# Reviewing a nanobody interface on RecX

The nanobody covers a mostly helical surface of the regulatory protein RecX from Ectothiorhodospiraceae. The patch is rich in arginine, with glutamates and aromatic side chains among the basic residues.

RecX sequence: MEREAEVREQAIRLLARREHSVRELAFKLTRRGVPEELADAVIARLAQEGLQSDARYAESWVRHRVEQGYGPLRIRAELRERGVADAVAGPALAEVERQIDWADLARQVWARRFGTAPADLRERARQQRYLERRGFAAGHIRQVMSAAAQPD

Starting nanobody sequence: EVQLLESGGGLVQPGGSLRLSCAASGFTLSNYAMSWVRQAPGKGPEWVSGIDEFGRLTYYADSVQGRFTISRDNSKNTLYLQMNSLRAEDTAVYYCARYSDDSYNVPGNLDGIDSRGQGTLVTVSS

Here is the predicted structure of the unmutated complex.
Amino acid sequence: MEREAEVREQAIRLLARREHSVRELAFKLTRRGVPEELADAVIARLAQEGLQSDARYAESWVRHRVEQGYGPLRIRAELRERGVADAVAGPALAEVERQIDWADLARQVWARRFGTAPADLRERARQQRYLERRGFAAGHIRQVMSAAAQPD
Amino acid sequence: EVQLLESGGGLVQPGGSLRLSCAASGFTLSNYAMSWVRQAPGKGPEWVSGIDEFGRLTYYADSVQGRFTISRDNSKNTLYLQMNSLRAEDTAVYYCARYSDDSYNVPGNLDGIDSRGQGTLVTVSS
């Protein structure tokens, strides 16, 4: 059908620019006036063909957010809110974990934002809350705070 | 034509509050990630707060975390910034900004902004 072919072309142009989740692709098509049922059908076909992939989207999202200095807890929550199932998000994070050390990333983020050991308990709590908001796990934060307390 | 019109700025004492509004026209605001950006006199632009296109994730610069709240009203096509506990360093022209469809829509910096308004002045006098 001419309309289905037109929607498919729109979707392919979006995917050619970068990866999209099913949710984001559906969102962009429907805001352009594509009926939800048609968008869902086109996206399902593109996913079956391998042109759309939540798995590739998730890996792209993880790499992008790591570059912005976010930790795994925040990134997993973001993927969930963007419609990526936990079963897909978990492997995406695991793939990136083979290439980066989250505690080291947390230390880099801490150094860039603060760079100075906390002078008192209030400042320590503030530094910890910052790293928590960035999505680093308790173990990563403990490593950073322990290293900060033992400067050379 | 994409237009963003900020309002609600003014003179306020330290510790005071203001609510900024950004009326959008020419596009549906809730289809895009949005941010507030400010520019103090003689300074470069500084990202302040953002909200994703789904309206579920909100982001804040460290300098405003806990004091400012971003929100939107889809029925009015309007973005808001509630500013509490204002300080002299919050004095700036505040801009409403829209992110391009082509970005990952990650508020937190100025990359990917494709439109902004003319701004509204907030002055916090000590």
């Amino acid at each position: 059908m001419e309309r289905e072919a037109e929607v498919r072309e729109q979707a392919i142009r979006l995917l050619a620019r970068r990866e999209h989740s099913v949710r984001e692709l559906a969102f962009k098509l429907t805001r352009r006036g594509v009926p939800e049922e048609l968008a869902d059908a086109v996206i399902a076909r593109l996913a079956q063909e391998g042109l759309q992939s939540d798995a590739r989207y998730a890996e792209s999202w993880v790499r992008h957010r790591v570059e912005q200095g976010y930790g795994p807890l925040r990134i997993r929550a973001e993927l969930r809110e963007r419609g990526v199932a936990d079963a897909v998000a978990g492997p995406a994070l695991a793939e990136v974990e083979r290439q980066i050390d989250w505690a080291d990333l947390a230390r880099q983020v801490w150094a860039r934002r603060f760079g100075t050991a906390p002078a008192d308990l209030r400042e320590r709590a503030r530094q910890q809350r910052y790293l928590e908001r960035r999505g680093f796990a308790a173990g990563h934060i403990r490593q950073v705070m322990s290293a900060a307390a033992q400067p050379d | 034509e994409v237009q963003l019109l900020e309002s609600g700025g003014g003179l306020v004492q330290p510790g005071g509050s203001l609510r900024l509004s950004c009326a959008a026209s020419g596009f549906t605001l809730s289809n895009y990630a949005m941010s507030w950006v400010r520019q103090a006199p003689g300074k470069g632009p500084e990202w302040v707060s953002g909200i994703d296109e789904f309206g579920r994730l909100t982001y804040y610069a460290d300098s405003v975390q806990g004091r400012f709240t971003i929100s939107r009203d889809n029925s009015k096509n309007t973005l808001y910034l509630q500013m509490n506990s204002l300080r002299a360093e919050d004095t700036a022209v505040y801009y409403c900004a829209r992110y391009s469809d082509d970005s990952y829509n990650v508020p937190g910096n100025l990359d990917g902004i494709d439109s902004r308004g003319q701004g509204t002045l907030v002055t916090v006098s000590s």

All structures and binding outcomes here are computer predictions, not measurements. Numbering is sequential along each chain and follows no antibody scheme. Every substitution is in the binder, and each round builds on the running best.

## Round 1: D102I

Binder Asp102, in CDR3, lies against RecX Arg17 and forms a salt bridge with it. Introduced into the binder, D102I lowers the predicted affinity. The variant cannot be placed reliably, but the lost charge pair is a plausible cause.

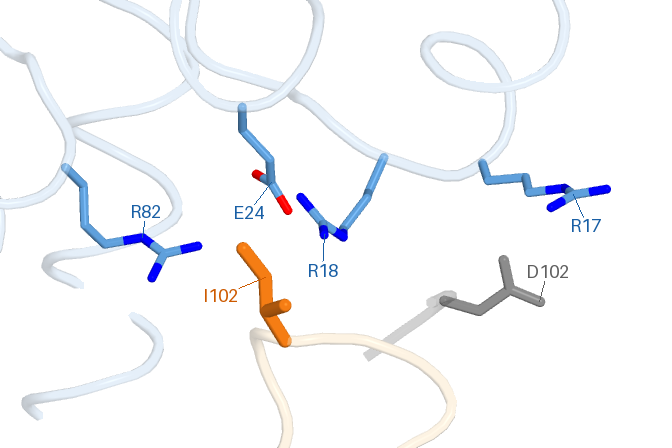
D102I overlaid on the earlier pose near RecX Arg17 and Arg18, with the old side chain gray, the new one orange and target residues blue. Only one of the repeated predictions is pictured each time, with dashes for its possible hydrogen bonds; some don't hold up in repeat predictions, and the text doesn't count them.

## Round 2: F54R and D101A

Phe54, in CDR2, rests against RecX Arg23, Phe27 and Arg82. Asp101, in CDR3, pairs with target Arg31 and makes a backbone hydrogen bond to Lys28. The variant is predicted to bind less avidly than the running best. Its pose is uncertain, and neither substitution can be singled out, though both shift the binder toward positive charge beside target arginines.

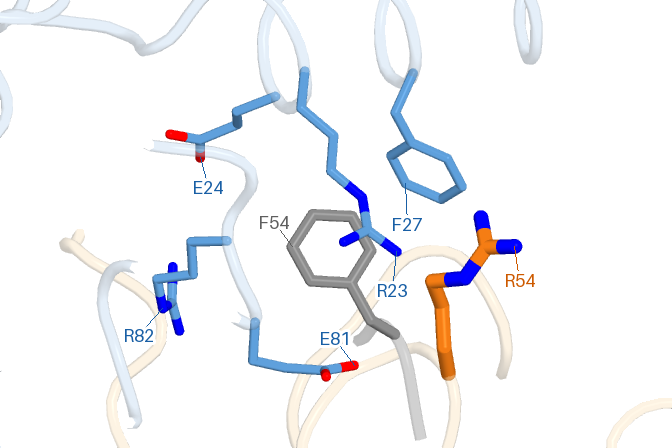
F54R near RecX Arg23, Phe27 and Arg82.

## Round 3: F54E and D102W

These substitutions replace the ring beside RecX Phe27 and the carboxylate paired with Arg17. By the model's reckoning, the variant is a weaker binder than the running best. No dependable pose emerges, and lost packing, the missing salt bridge or tryptophan's bulk could each contribute.

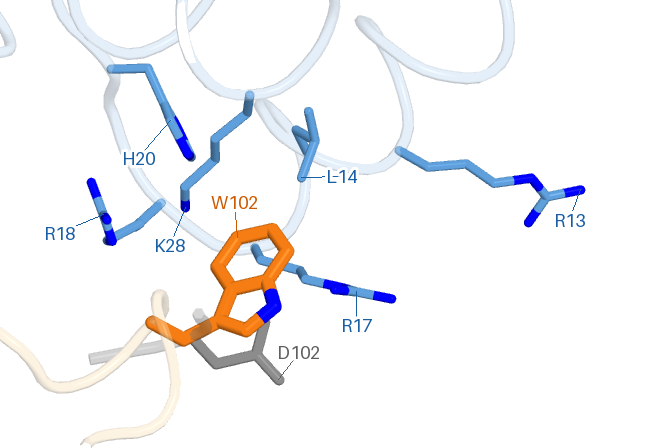
D102W overlaid on the earlier pose near RecX Arg13, Arg17 and Arg18.

## Round 4: Y104D

Tyr104, in CDR3, nestles among RecX Arg18, Tyr57, Ser60, Trp61 and His64. With Y104D, predicted affinity is compromised. The new contacts are uncertain, but a small carboxylate probably cannot replace a ring in this partly aromatic site.

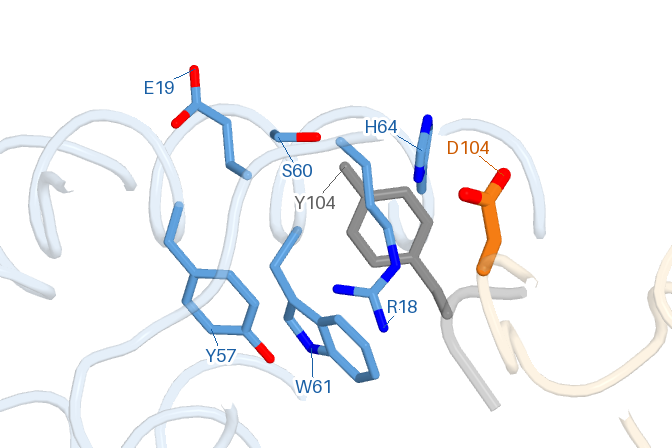
Y104D among RecX Arg18, Tyr57, Trp61 and His64.

## Round 5: D101Y

Binder Asp101, the partner of RecX Lys28 and Arg31, now changes alone. The D101Y variant is expected to bind less avidly, so the starting design remains the running best. With no reliable pose, the explanation is tentative: a bulky neutral ring may suit these basic neighbors less than an acid does.

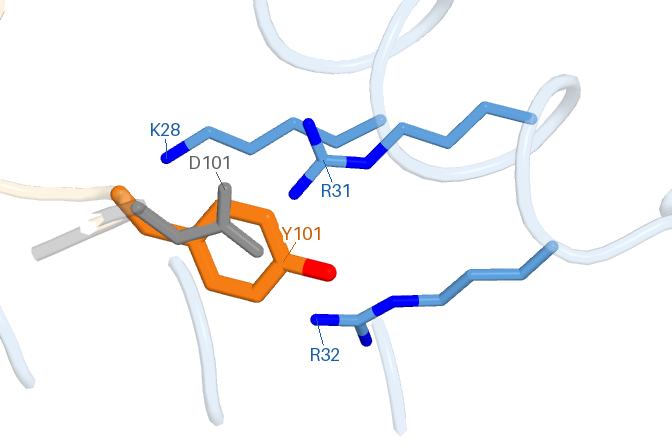
D101Y overlaid on the earlier pose near RecX Lys28, Arg31 and Arg32.

## Round 6: N105G

Asn105, in CDR3, only grazes RecX Glu24. The model rates N105G a stronger binder, and it becomes the running best. Gly105 has no stable target contact. Elsewhere, binder Asp52 gains a salt bridge to RecX Arg82 and Leu57 settles against the same arginine, while binder Tyr59 leaves target Arg74. Glycine may allow a loop shape that seats the binder better.

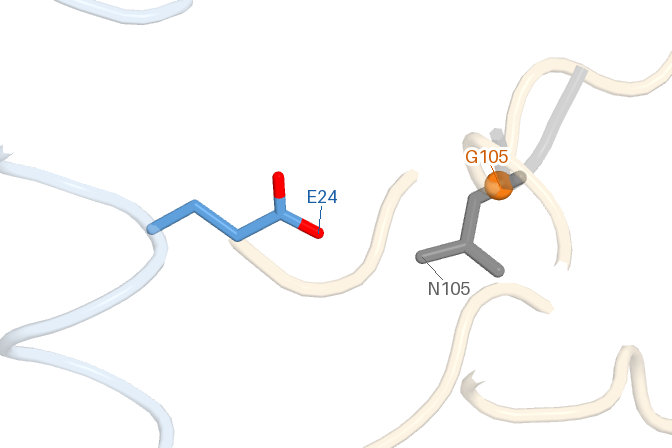
N105G near RecX Glu24.

## Round 7: L57I

Leu57, in CDR2, touches RecX Glu78, Glu81 and Arg82. Introducing L57I reduces the computed affinity. Ile57 retains only Glu81, and binder Asp52 loses its bridge to Arg82. Branching nearer the backbone probably fits this surface less well.

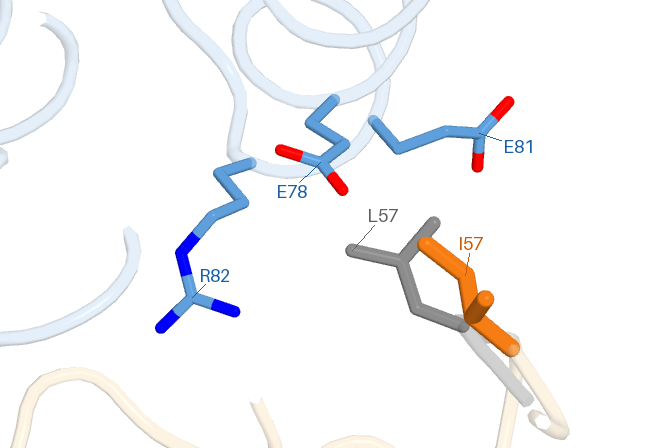
L57I beside RecX Glu78, Glu81 and Arg82.

## Round 8: D102Y

Binder Asp102 still pairs with RecX Arg17 and now also makes a backbone hydrogen bond to Arg18. The D102Y variant is predicted to bind far less avidly than the running best. It has no trustworthy pose, but together with D102I it suggests that this position needs a compact acid.

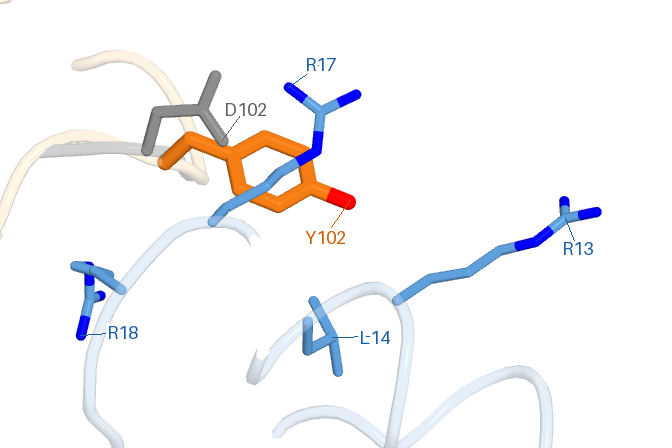
D102Y overlaid on the earlier pose near RecX Arg17 and Arg18.

## Round 9: R56L

Arg56, in CDR2, forms a salt bridge with RecX Glu81 but sits near the like charge of Arg23. In the model, R56L is a weaker binder than the running best. Leu56 merely brushes both residues, and binder Leu57 loses target Arg82, although Tyr59 regains target Arg74. The salt bridge seems to outweigh any repulsion.

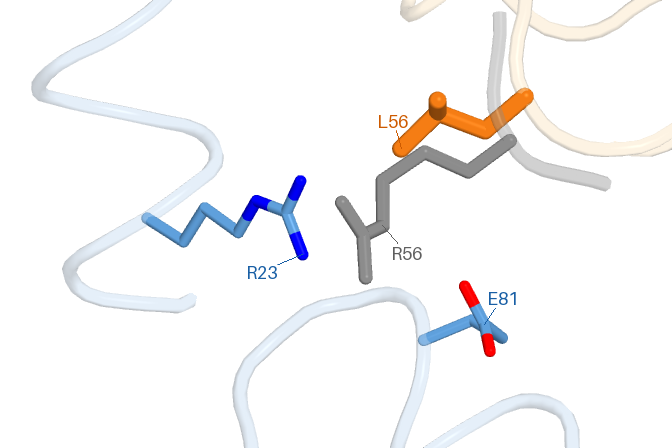
R56L near RecX Arg23 and Glu81.

## Round 10: R56F

An aromatic ring replaces the same arginine, the partner of RecX Glu81. With R56F, modelled affinity falls. Phe56 scarcely reaches Glu81, so it apparently offers little packing in exchange for the charge pair.

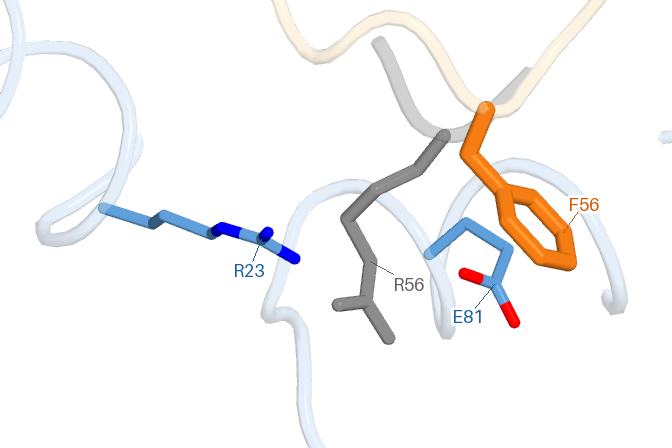
R56F near RecX Arg23 and Glu81.

## Round 11: R56D

This substitution reverses the charge of binder Arg56, which lies near RecX Arg23 and pairs with Glu81. The variant is predicted to bind less avidly than the running best. Asp56 does form a salt bridge with Arg23, but binder Leu57 loses target Glu78 and framework Gln65 loses target Arg133. The two salt bridges do not appear interchangeable.

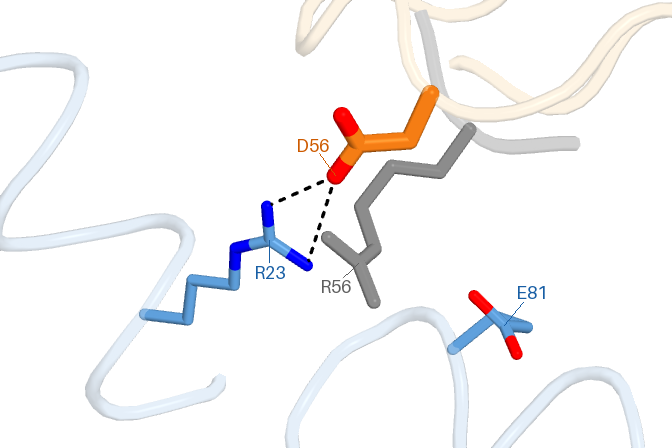
R56D near RecX Arg23 and Glu81.

## Round 12: F54W

Binder Phe54 now contacts RecX Arg23, Glu24, Phe27 and Arg82. By the model's reckoning, F54W binds more weakly than the running best. Trp54 keeps those partners, but binder Leu57 loses Arg82, perhaps because the larger ring disturbs nearby packing.

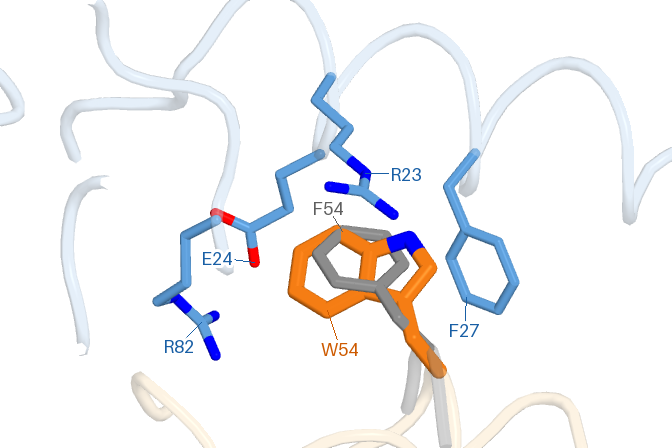
F54W among RecX Arg23, Glu24, Phe27 and Arg82.

## Round 13: R56Y

Tyrosine takes the place of binder Arg56, which bridges to RecX Glu81. Introduced into the binder, R56Y compromises predicted affinity. Tyr56 leans on target Arg23 instead. Every replacement tried here gives up the Glu81 salt bridge, the likeliest shared cost.

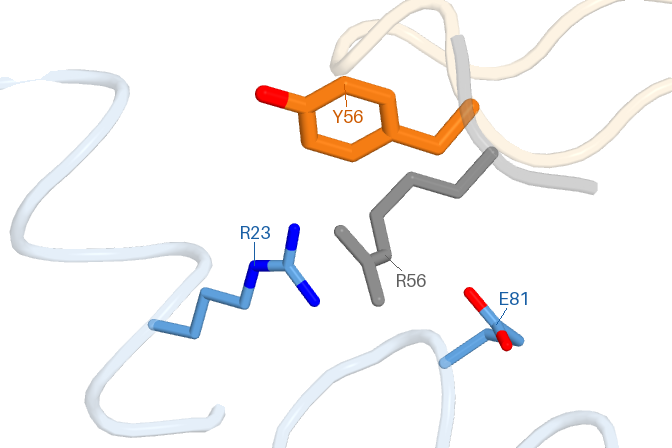
R56Y near RecX Arg23 and Glu81.

## Round 14: N31Y and D101Q

Asn31, in CDR1, rests on RecX Arg31. Binder Asp101 currently pairs with target Arg32 and makes backbone hydrogen bonds to Arg18 and Lys28. The variant is expected to bind less avidly than the running best. Both new residues hydrogen-bond to Arg31, and Gln101 keeps the backbone bonds, but the salt bridge is gone. Lost charge would fit the D101Y result, though N31Y may also contribute.

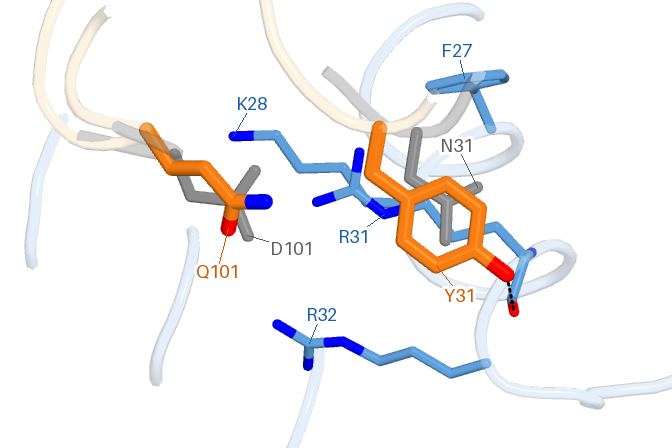
D101Q and N31Y near RecX Lys28, Arg31 and Arg32.

## Round 15: G108D

Gly108, in CDR3, makes no lasting contact with RecX. The model finds G108D a stronger binder, and it joins N105G in the running best. Asp108 bridges target Arg65 and Arg74 and hydrogen-bonds to Tyr70. Binder Tyr104 and Asp111 gain hydrogen bonds to target His64 and Gln68, respectively. These gains probably outweigh the nearby like charge of RecX Glu78 and the losses in CDR2, where Asp52 and Phe54 release target Arg82 and Phe54 also leaves Glu24.

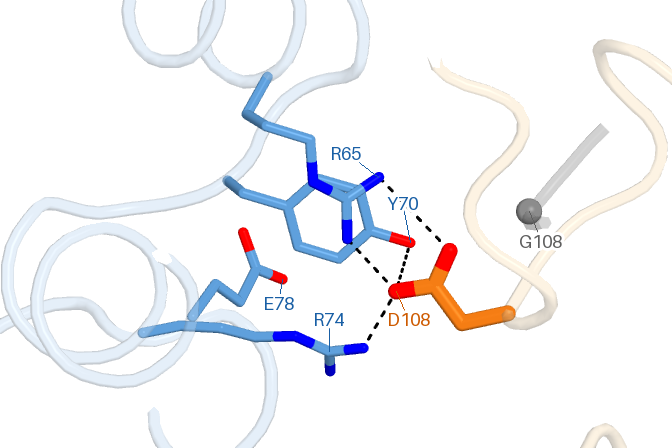
G108D among RecX Arg65, Tyr70, Arg74 and Glu78.

## Round 16: E53A and D108G

Glu53, in CDR2, touches RecX Phe27 and pairs with Arg82, close to the like charge of Glu24. D108G removes the acid bridging target Arg65 and Arg74. Together they sharply reduce predicted affinity. Ala53 keeps only Phe27, Gly108 has no stable partner, and framework Asp62 loses its salt bridge to target Arg133. Lost charge pairs are the likely cause, but the share due to E53A is not isolated.

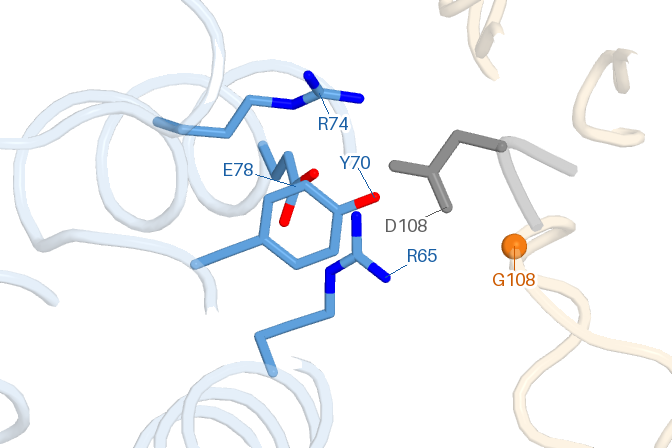
D108G near RecX Arg65, Tyr70 and Arg74.

## Round 17: G55N and V106P

Gly55, in CDR2, has no consistent target contact, while Val106, in CDR3, lies against RecX Trp61 and Arg65. The variant is predicted to bind more avidly, and both substitutions enter the running best. Asn55 hydrogen-bonds to the backbone of target Glu81, and Pro106 adds Glu78 to valine's partners. Binder Phe54 regains target Arg82, and Tyr104 bonds to the backbone of target Glu19. The new bonds, a stiffer loop or both may be responsible.

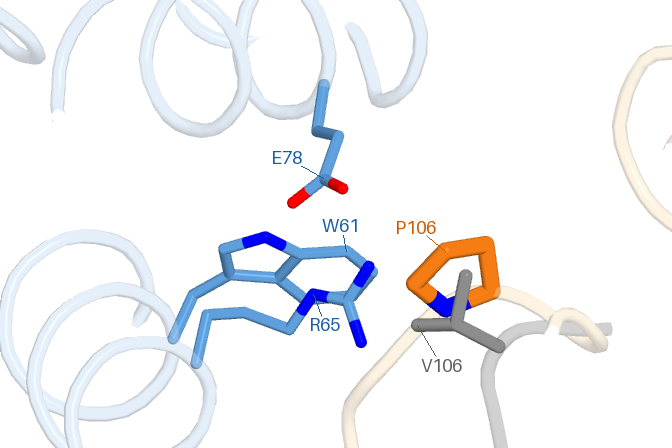
V106P beside RecX Trp61, Arg65 and Glu78.

## Round 18: G105N

Binder Gly105 lightly brushes RecX Trp61, His64 and Arg65, and G105N restores the starting residue. By the model's reckoning, the variant is weaker than the running best. Asn105 contacts target His64, Arg65 and Gln68 and hydrogen-bonds to His64, but binder Tyr104 loses its backbone bond to that histidine. As in round 6, glycine's backbone freedom seems worth more than side-chain contacts.

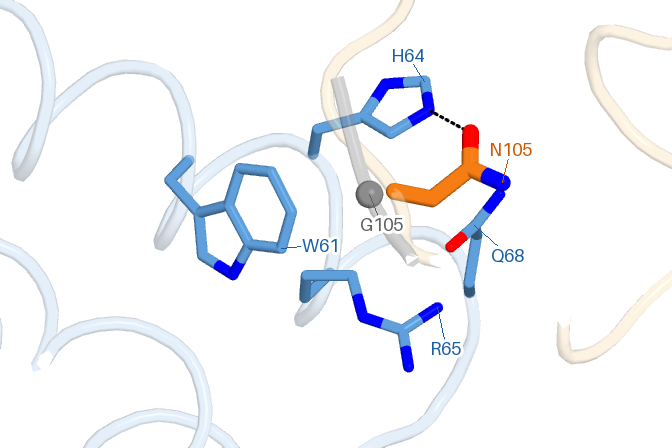
G105N near RecX His64, Arg65 and Gln68.

## The design with G55N, N105G, V106P and G108D

The overall best carries these four substitutions. It is predicted to bind far better than the starting design, and its interface is modelled with confidence.

Final nanobody sequence: EVQLLESGGGLVQPGGSLRLSCAASGFTLSNYAMSWVRQAPGKGPEWVSGIDEFNRLTYYADSVQGRFTISRDNSKNTLYLQMNSLRAEDTAVYYCARYSDDSYGPPDNLDGIDSRGQGTLVTVSS

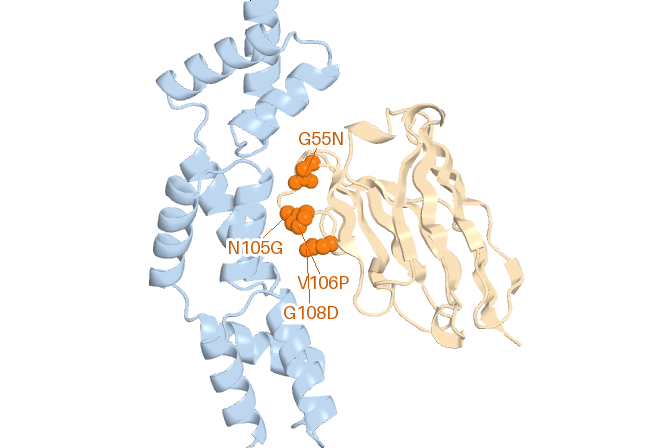
The final complex, with RecX pale blue, the binder pale orange and side chains that differ from the start as orange spheres.

## What the predictions favor against RecX

The predictions favor short acids in CDR3 facing basic target residues: Asp101 at Lys28 and Arg31, Asp102 at Arg17, and Asp108 at Arg65 and Arg74. Between these acids, they favor aromatic Tyr104 in the site around RecX Trp61, followed by glycine at 105. Pro106 and Asn55 are supported only as a pair.

In CDR2, phenylalanine is preferred to tryptophan at 54, and leucine to isoleucine at 57. Arg56 outperforms every replacement tried, although its salt bridge to RecX Glu81 is not among the final contacts.

The changes to avoid are hydrophobic or bulky replacements for the CDR3 acids, and acids added indiscriminately, since aspartate at 56 or 104 lowers predicted affinity despite the basic surface. A new contact is best judged alongside what the neighboring residues lose.